# Reshaping a minibinder against YciE

The starting design is an 87-residue minibinder whose two helices lie along a mostly helical face of YciE, a bacterial ferritin-like metal-binding protein.

Starting binder: MSLRERVIRRFREAFEEFQKVAEQLLELILREAEDSDGFSSDFDDDDGDGDDDEDSYKEALEKRFRSYYSESSAAIAEAFDSFLDFL

Target: MVGKDLLISWLNDAYGMENALIQVLEHQVKDAKDYPQEQIKIQEHLEQTRQHAQMVKECVESLGGSTSAMKTGMAKLFGQMQAVSTGAARDEMVKNALADCAAEHFEIASYSALIEAAQAAGEPQVAQVCQRILRDEEEMARWLQQNLPAVVQQTMTQVVKAR

Co-folded model of the target and the binder:
């Protein structure tokens, strides 16, 4: 039987993930100043991510847990995203798009697992919260993939023009 | 199917979707580089073999992208392992 402690542990991993992503997205909004469609979407997703972090925190607390630091294995992923976003490379927006896709698919897998763990633990309210978050992450992943041509076209035009 | 097996399958599926997106992105990058090759004005009027600077440019783009993809893939795999360490 999946215990409450496992569920709390994975929810804390998700909480850390959301907080790390908030910091990444804050930088990416600035990176996107010349990409207005991306900037609007990134700003919207930043607000969603803040809401997701709070929702996950409330789930942890509802189970009697406390939020805790993110595991070190996940820090490498978000550290790489941050390094790209704080760089000044001309292809920064393309690299950000790939990094965001990686993060979204990791989140989709994580919340899918959380839903199953919550159901197995007899916590349907937690499963319901995770399902709402999962839907938002699936929408963002779809948008990112559909927007790839636009990001590439604009970036390659800027790279060629600056030569 | 156990919880562990279902979770591993979800992560495998997510990694496969990421790979598909990365392949699409590389294809788009190389296509846009070809569409820009009219700018390849390397009229090396002297010493070289008249090498195609666009081909060299595209090779550099592909190498840069594949290096970044390799780093991203490793980071995702490490994150998945961290998430699964209780199973």
């Amino acid at each position: 039987m999946v215990g409450k402690d496992l569920l709390i542990s994975w929810l804390n991993d998700a909480y850390g993930m959301e907080n790390a992503l908030i910091q990444v997205l804050e930088h990416q909004v600035k990176d996107a100043k010349d990409y207005p469609q991306e900037q609007i979407k990134i700003q919207e997703h930043l607000e969603q991510t803040r809401q997701h972090a709070q929702m996950v925190k409330e789930c942890v607390e509802s189970l009697g847990g406390s939020t805790s630091a993110m595991k070190t294995g996940m820090a490498k992923l978000f550290g790489q995203m941050q390094a790209v976003s704080t760089g000044a490379a001309r292809d920064e927006m393309v690299k950000n798009a790939l990094a965001d896709c990686a993060a979204e698919h990791f989140e989709i897998a994580s919340y899918s697992a959380l839903i199953e763990a919550a159901q197995a633990a007899g916590e349907p309210q937690v499963a319901q919260v995770c399902q709402r978050i999962l839907r938002d992450e699936e929408e963002m992943a779809r948008w990112l993939q559909q927007n790839l041509p636009a990001v590439v076209q604009q970036t390659m035009t800027q790279v060629v023009k600056a030569r | 199917m156990s919880l562990r097996e279902r979770v591993i399958r979800r992560f495998r599926e997510a990694f496969e979707e990421f790979q598909k997106v990365a392949e699409q992105l590389l294809e788009l990058i190389l296509r846009e580089a070809e569409d820009s090759d009219g700018f390849s004005s390397d009229f090396d009027d002297d010493d070289g073999d008249g090498d195609d600077d666009e081909d060299s440019y595209k090779e550099a783009l592909e190498k840069r992208f594949r290096s970044y993809y390799s780093e991203s893939s490793a980071a995702i795999a490490e994150a998945f392992d961290s998430f699964l360490d209780f199973l």

The binder's first helix runs from target Glu116 past His105 to Leu148 and Val152. Its second passes target Asp91, Leu98 and Gln80 and ends near Trp10. Every structure and binding outcome here is a computational prediction, with nothing measured. Each variant is compared with the parent, the best design so far, and all substitutions are in the binder.

## 1. Glu17→Gln, Glu32→Arg, Tyr68→Ala

Glu17 touches target His105, and Glu32 touches Val152, Gln153 and Met156. Tyr68 lies against target Val84, Lys95 and Leu98 and hydrogen-bonds to the Lys95 backbone. What is the expected outcome of replacing all three?

Probably greatly diminished binding, so the parent stays. The variant has no reliable pose from which to read contacts. Losing the well-connected tyrosine ring is a plausible cause, though the other substitutions may contribute.

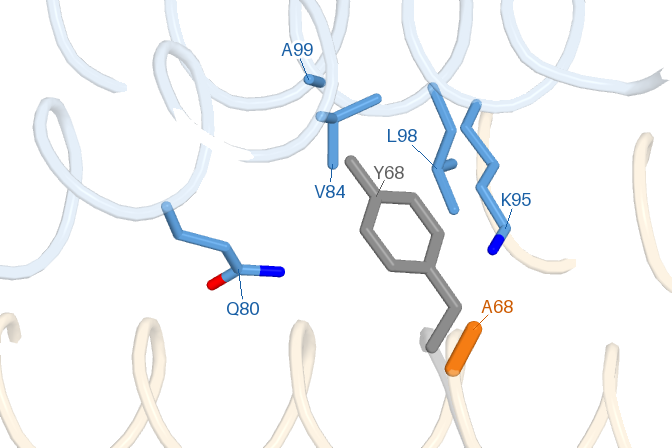
Tyr68→Ala, overlaid on the parent's pose near target Val84, Lys95 and Leu98, with the old side chain gray, the new one orange and target residues blue. Dashes in these pictures mark polar contacts in a single prediction; the text counts only contacts that most of the models share.

## 2. Ser72→Tyr

Ser72, on the second helix, hydrogen-bonds to target Gln80. Does tyrosine make the binder bind better?

Yes, predicted binding goes up sharply, and this variant becomes the parent. Tyr72 gives up the hydrogen bond but nestles against target Gln80, Met81, Leu98 and Ala99. The ring likely fills a largely nonpolar space that serine leaves open. Elsewhere, binder Phe18 reaches target His105, and binder Tyr57 engages Arg90 and Val159.

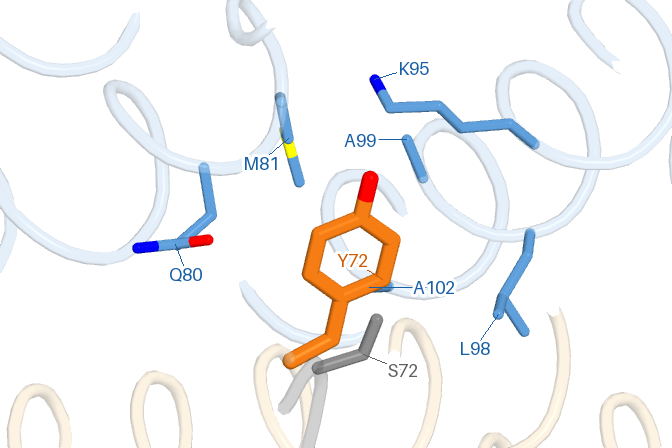
Ser72→Tyr among target Gln80, Met81, Leu98 and Ala99.

## 3. Arg10→Leu

Arg10, on the first helix, rests against target Ser112. Does leucine make this a better binder?

No, it is predicted to be about the same, and the parent is kept. Leu10 touches target Ser112 and Ala113, while binder Tyr57 and Arg64 lose hydrogen bonds to the target backbone. The positive charge here seems dispensable.

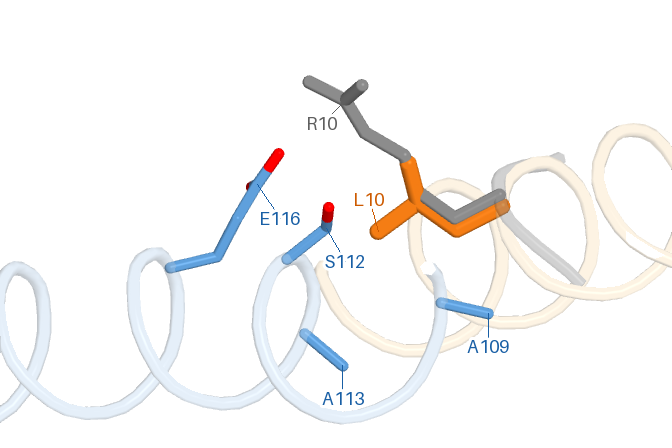
Arg10→Leu beside target Ser112, Ala113 and Glu116.

## 4. Val21→Ser, Ile29→Tyr, Ala75→Lys

Val21 touches target Cys101 and Gln145, Ile29 touches Val152, and Ala75 touches Leu77. How is binding expected to respond to these substitutions?

It probably falls steeply, and the variant is dropped. Ser21 keeps only target Cys101. Tyr29 meets target Val94 and Met156 and hydrogen-bonds to Asp91, while Lys75 keeps Leu77 and hydrogen-bonds to Gln80. Placing polar groups at the nonpolar positions 21 and 75 may cost more than the new bonds repay, but no single substitution can be blamed.

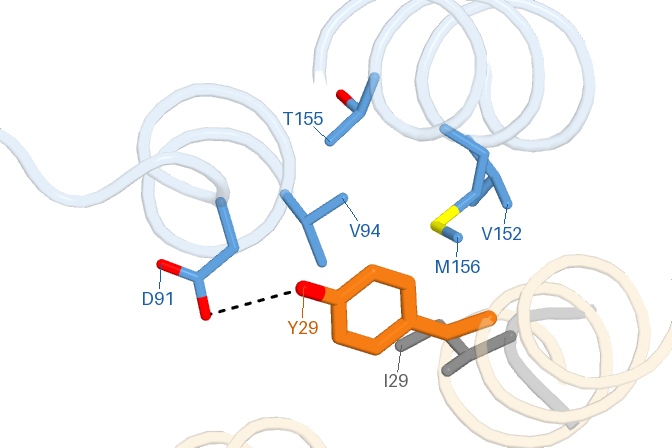
Ile29→Tyr near target Asp91, Val94, Val152 and Met156.

## 5. Phe11→Trp, Leu25→Phe, Glu71→Gln

Phe11 sits on target Ala109, Leu25 lies against Leu98 and Leu148, and Glu71 only grazes Gln80. Do two larger side chains and a neutral amide help the binder bind?

No, predicted binding stays about level, and the parent stands. Trp11 adds target Phe106, Phe25 adds Val94, Ala97 and Val152, and Gln71 remains marginal. However, binder Ala14 and Glu17 lose target His105, and Leu28 loses Val152. The larger rings may gain contact at their neighbors' expense.

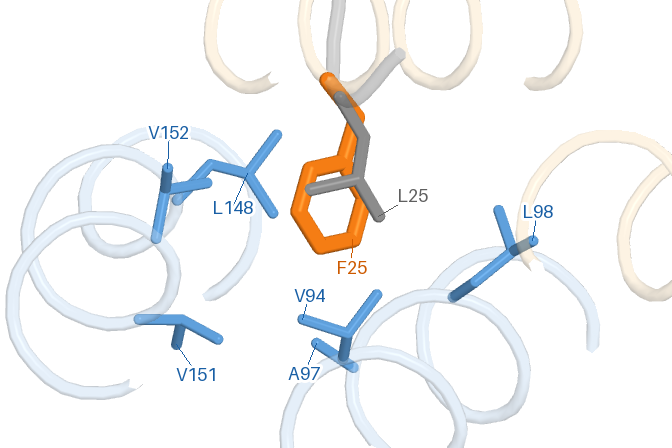
Leu25→Phe among target Val94, Ala97, Leu98, Leu148 and Val152.

## 6. Arg6→Lys, Leu25→Val, Leu87→Phe

Arg6 forms a salt bridge with target Glu116, Leu25 spans Leu98 and Leu148, and the terminal Leu87 leans on Trp10. Is the binder better with these three replaced?

No, it is predicted to be worse, and nothing is carried forward. Lys6 preserves the salt bridge and Phe87 still meets target Trp10, but Val25 loses Leu98. Valine's shorter reach is a reasonable suspect, although it is not tested alone.

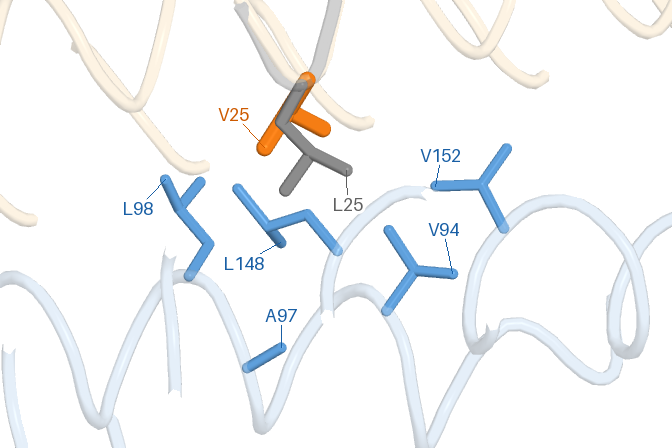
Leu25→Val near target Leu98 and Leu148.

## 7. Leu87→Ile

Leu87 touches target Trp10. What outcome is expected from its isomer, isoleucine?

Probably unchanged binding, so leucine stays. Ile87 keeps the same partner. Leucine, phenylalanine and isoleucine all reach target Trp10, suggesting that this contact depends little on exact shape.

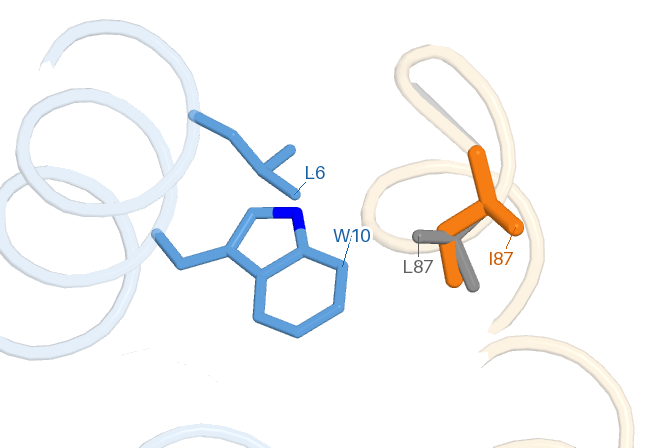
Leu87→Ile beside target Leu6 and Trp10.

## 8. Glu54→Arg

Glu54, on the second helix, just brushes target Arg163. Does reversing its charge strengthen binding?

No, modelled binding hardly moves, and the parent remains. Arg54 makes no lasting contact with the target, so the position is probably too peripheral for its charge to matter.

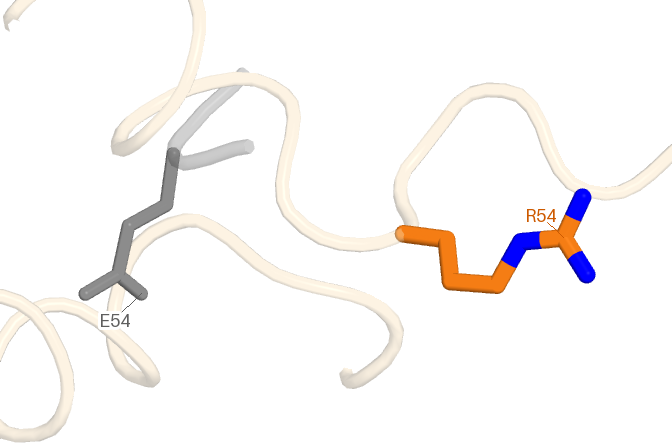
Glu54→Arg, with the parent overlaid on the variant's pose and no target residue close enough to draw.

## 9. Glu17→Ala, Glu32→Ala, Ser82→Glu

Glu17 touches target His105, Glu32 touches Val152 and Met156, and Ser82 skims Gly73. Does removing two glutamates and adding another make a better binder?

Yes, the prediction improves, and all three substitutions enter the new parent. Ala17 retains target His105, and Ala32 retains Met156. Glu82 lies against target Lys71 and Thr72 and hydrogen-bonds to the backbone of Thr72 and Gly73. Binder Tyr72 also reaches target Ala102.

A carboxylate is well suited to accepting backbone hydrogen bonds, and the alanines may avoid the cost of partly burying charges. Either effect could explain the gain.

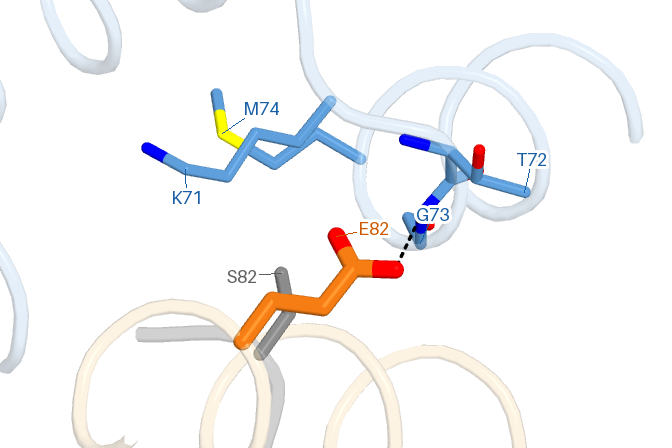
Ser82→Glu beside target Lys71, Thr72, Gly73 and Met74.

## 10. Leu61→Glu, Glu71→Asp, Phe83→Leu

Leu61 contacts target Asp91 and Val94, and Glu71 is barely within reach of Gln80. Phe83 rests on target Trp10 and Asp13, with a backbone hydrogen bond to Trp10. What is the expected effect of these substitutions?

Probably little change in binding, and the parent is retained. Glu61 sits near the like charge of target Asp91, Asp71 stays marginal, and Leu83 touches Trp10 and Met74. Binder Tyr68 loses hydrogen bonds to target Ser85 and Asp91. The contacts do not explain why these apparent drawbacks cost so little.

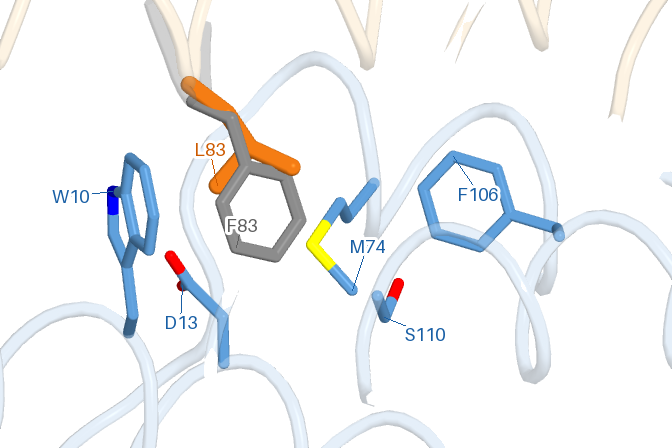
Phe83→Leu near target Trp10, Asp13 and Met74.

## 11. Leu3→Arg

Leu3, at the start of the first helix, lies against target Val2 and Glu116. Does arginine make the binder bind better?

No, it is predicted to bind worse and is set aside. Arg3 touches only target Val2, forming no salt bridge with Glu116. Binder Phe11 loses target Ala113, and Ala14 shifts from Ala109 to His105. Leucine's compact, nonpolar side chain probably seats this end of the helix better.

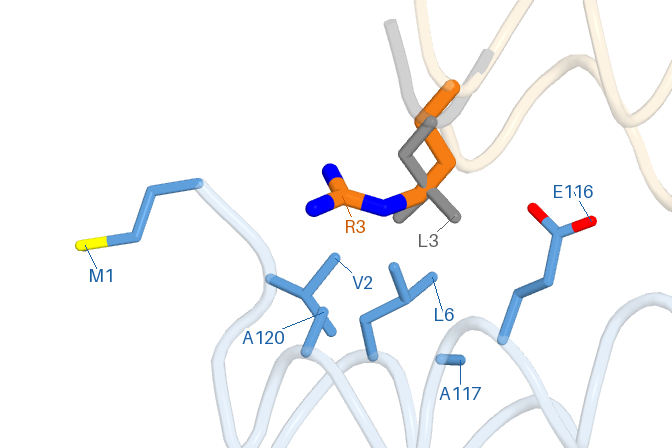
Leu3→Arg near target Val2, Leu6 and Glu116.

## 12. Ala14→Met, Leu25→Ile, Tyr69→Gln

Ala14 sits on target Ala109, Leu25 contacts Leu98 and Leu148, and Tyr69 grazes Leu98. Do these substitutions yield a better binder?

No, a worse one by prediction, so the parent holds. Met14 spreads over target His105, Ile108 and Ala109, Ile25 keeps both leucines, and Gln69 stays marginal. Binder Ala17 loses target His105. Methionine may crowd the interface, or isoleucine may fit poorly. Both variants with a β-branched residue at 25 fare worse, but each carries other changes.

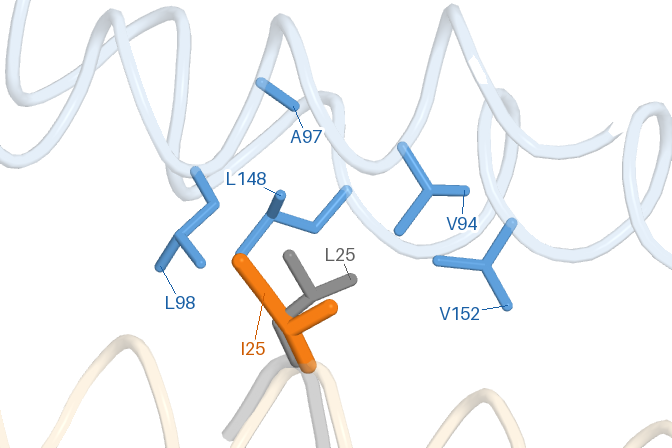
Leu25→Ile near target Val94, Leu98 and Leu148.

## 13. Tyr57→Phe

Tyr57 touches target Val159 and hydrogen-bonds to the Arg90 backbone. What is expected when its hydroxyl is removed?

Probably much the same binding, and tyrosine is kept. Phe57 loses the hydrogen bond and still touches target Val159. The bond apparently adds little, perhaps because water is an equally good partner.

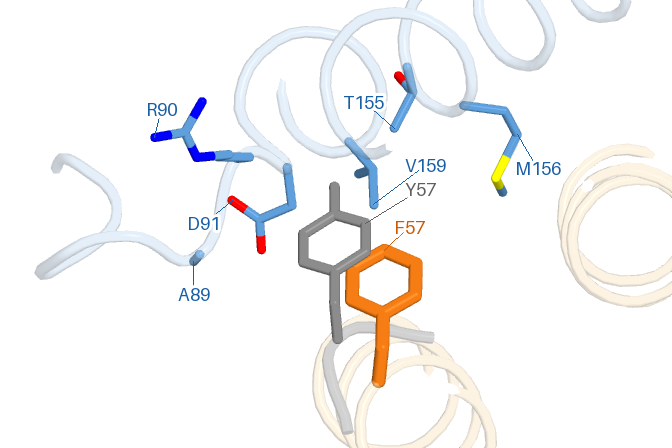
Tyr57→Phe near target Arg90 and Val159.

## 14. Ile29→Tyr

In this parent, Ile29 only lightly touches target Val94, Val152 and Met156. Does tyrosine alone improve binding?

No, predicted binding stays about the same, and the parent is unchanged. Tyr29 lies against target Val94, Thr155 and Met156. Binder Leu25 and Phe65 gain target Val94, while Leu28 loses Val152. This tolerance points toward Val21→Ser or Ala75→Lys as the trouble in variant 4, although the parents differ.

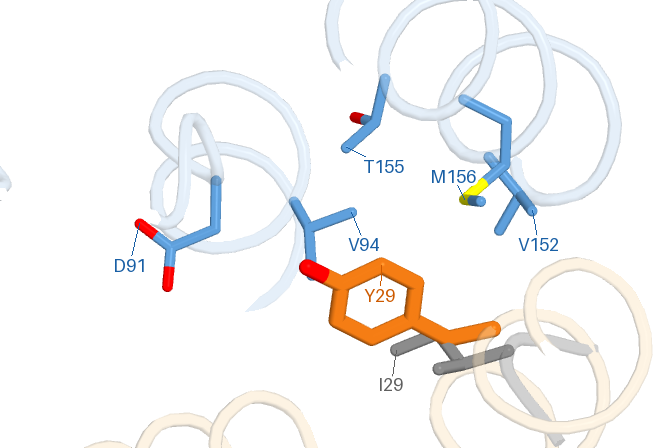
Ile29→Tyr among target Val94, Val152, Thr155 and Met156.

## 15. Gly50→Leu

Gly50 lies in the loop between the helices, with no persistent target contact. Does leucine make this a better binder?

No, it is predicted to be essentially no different, and glycine stays. Leu50 also finds no steady partner, so its nonpolar surface probably goes unused.

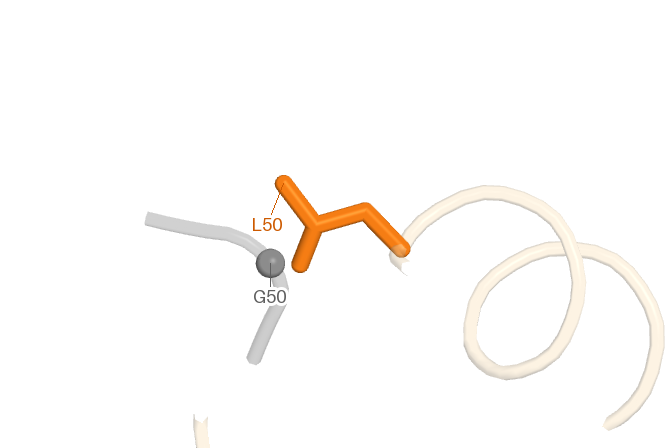
Gly50→Leu, with no target residue close enough to draw.

## What YciE asks of a binder

The best design is variant 9, which carries Glu17→Ala, Glu32→Ala, Ser72→Tyr and Ser82→Glu. It is predicted to bind far better than the start, with a confidently modelled interface.

Final binder: MSLRERVIRRFREAFEAFQKVAEQLLELILRAAEDSDGFSSDFDDDDGDGDDDEDSYKEALEKRFRSYYSEYSAAIAEAFDEFLDFL

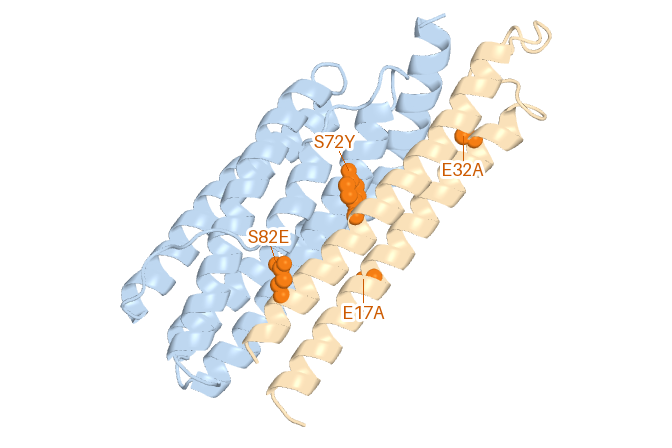
The final complex, with the target pale blue, the binder pale orange and side chains that differ from the start shown as orange spheres.

The predictions most clearly favor a large aromatic side chain at binder position 72, where tyrosine fills the space by target Met81, Leu98 and Ala99. They also favor leucine at 3 and, as a group, alanines at 17 and 32 with a glutamate at 82 that meets the target backbone.

In the model, binder Phe11, Phe18, Leu25 and Leu28 supply nonpolar contact from target Ala109 to Val152, while Arg6 pairs with Glu116. Grouped substitutions tentatively support keeping Tyr68, a small residue at 14, nonpolar residues at 21 and 75, and leucine or phenylalanine at 25.

The predictions argue against arginine at 3 and, less certainly, against stripping the ring from 68 or placing β-branched residues at 25. The changes tried alone at 10, 29, 50, 54, 57 and 87 bring no clear predicted benefit, even when they add contacts.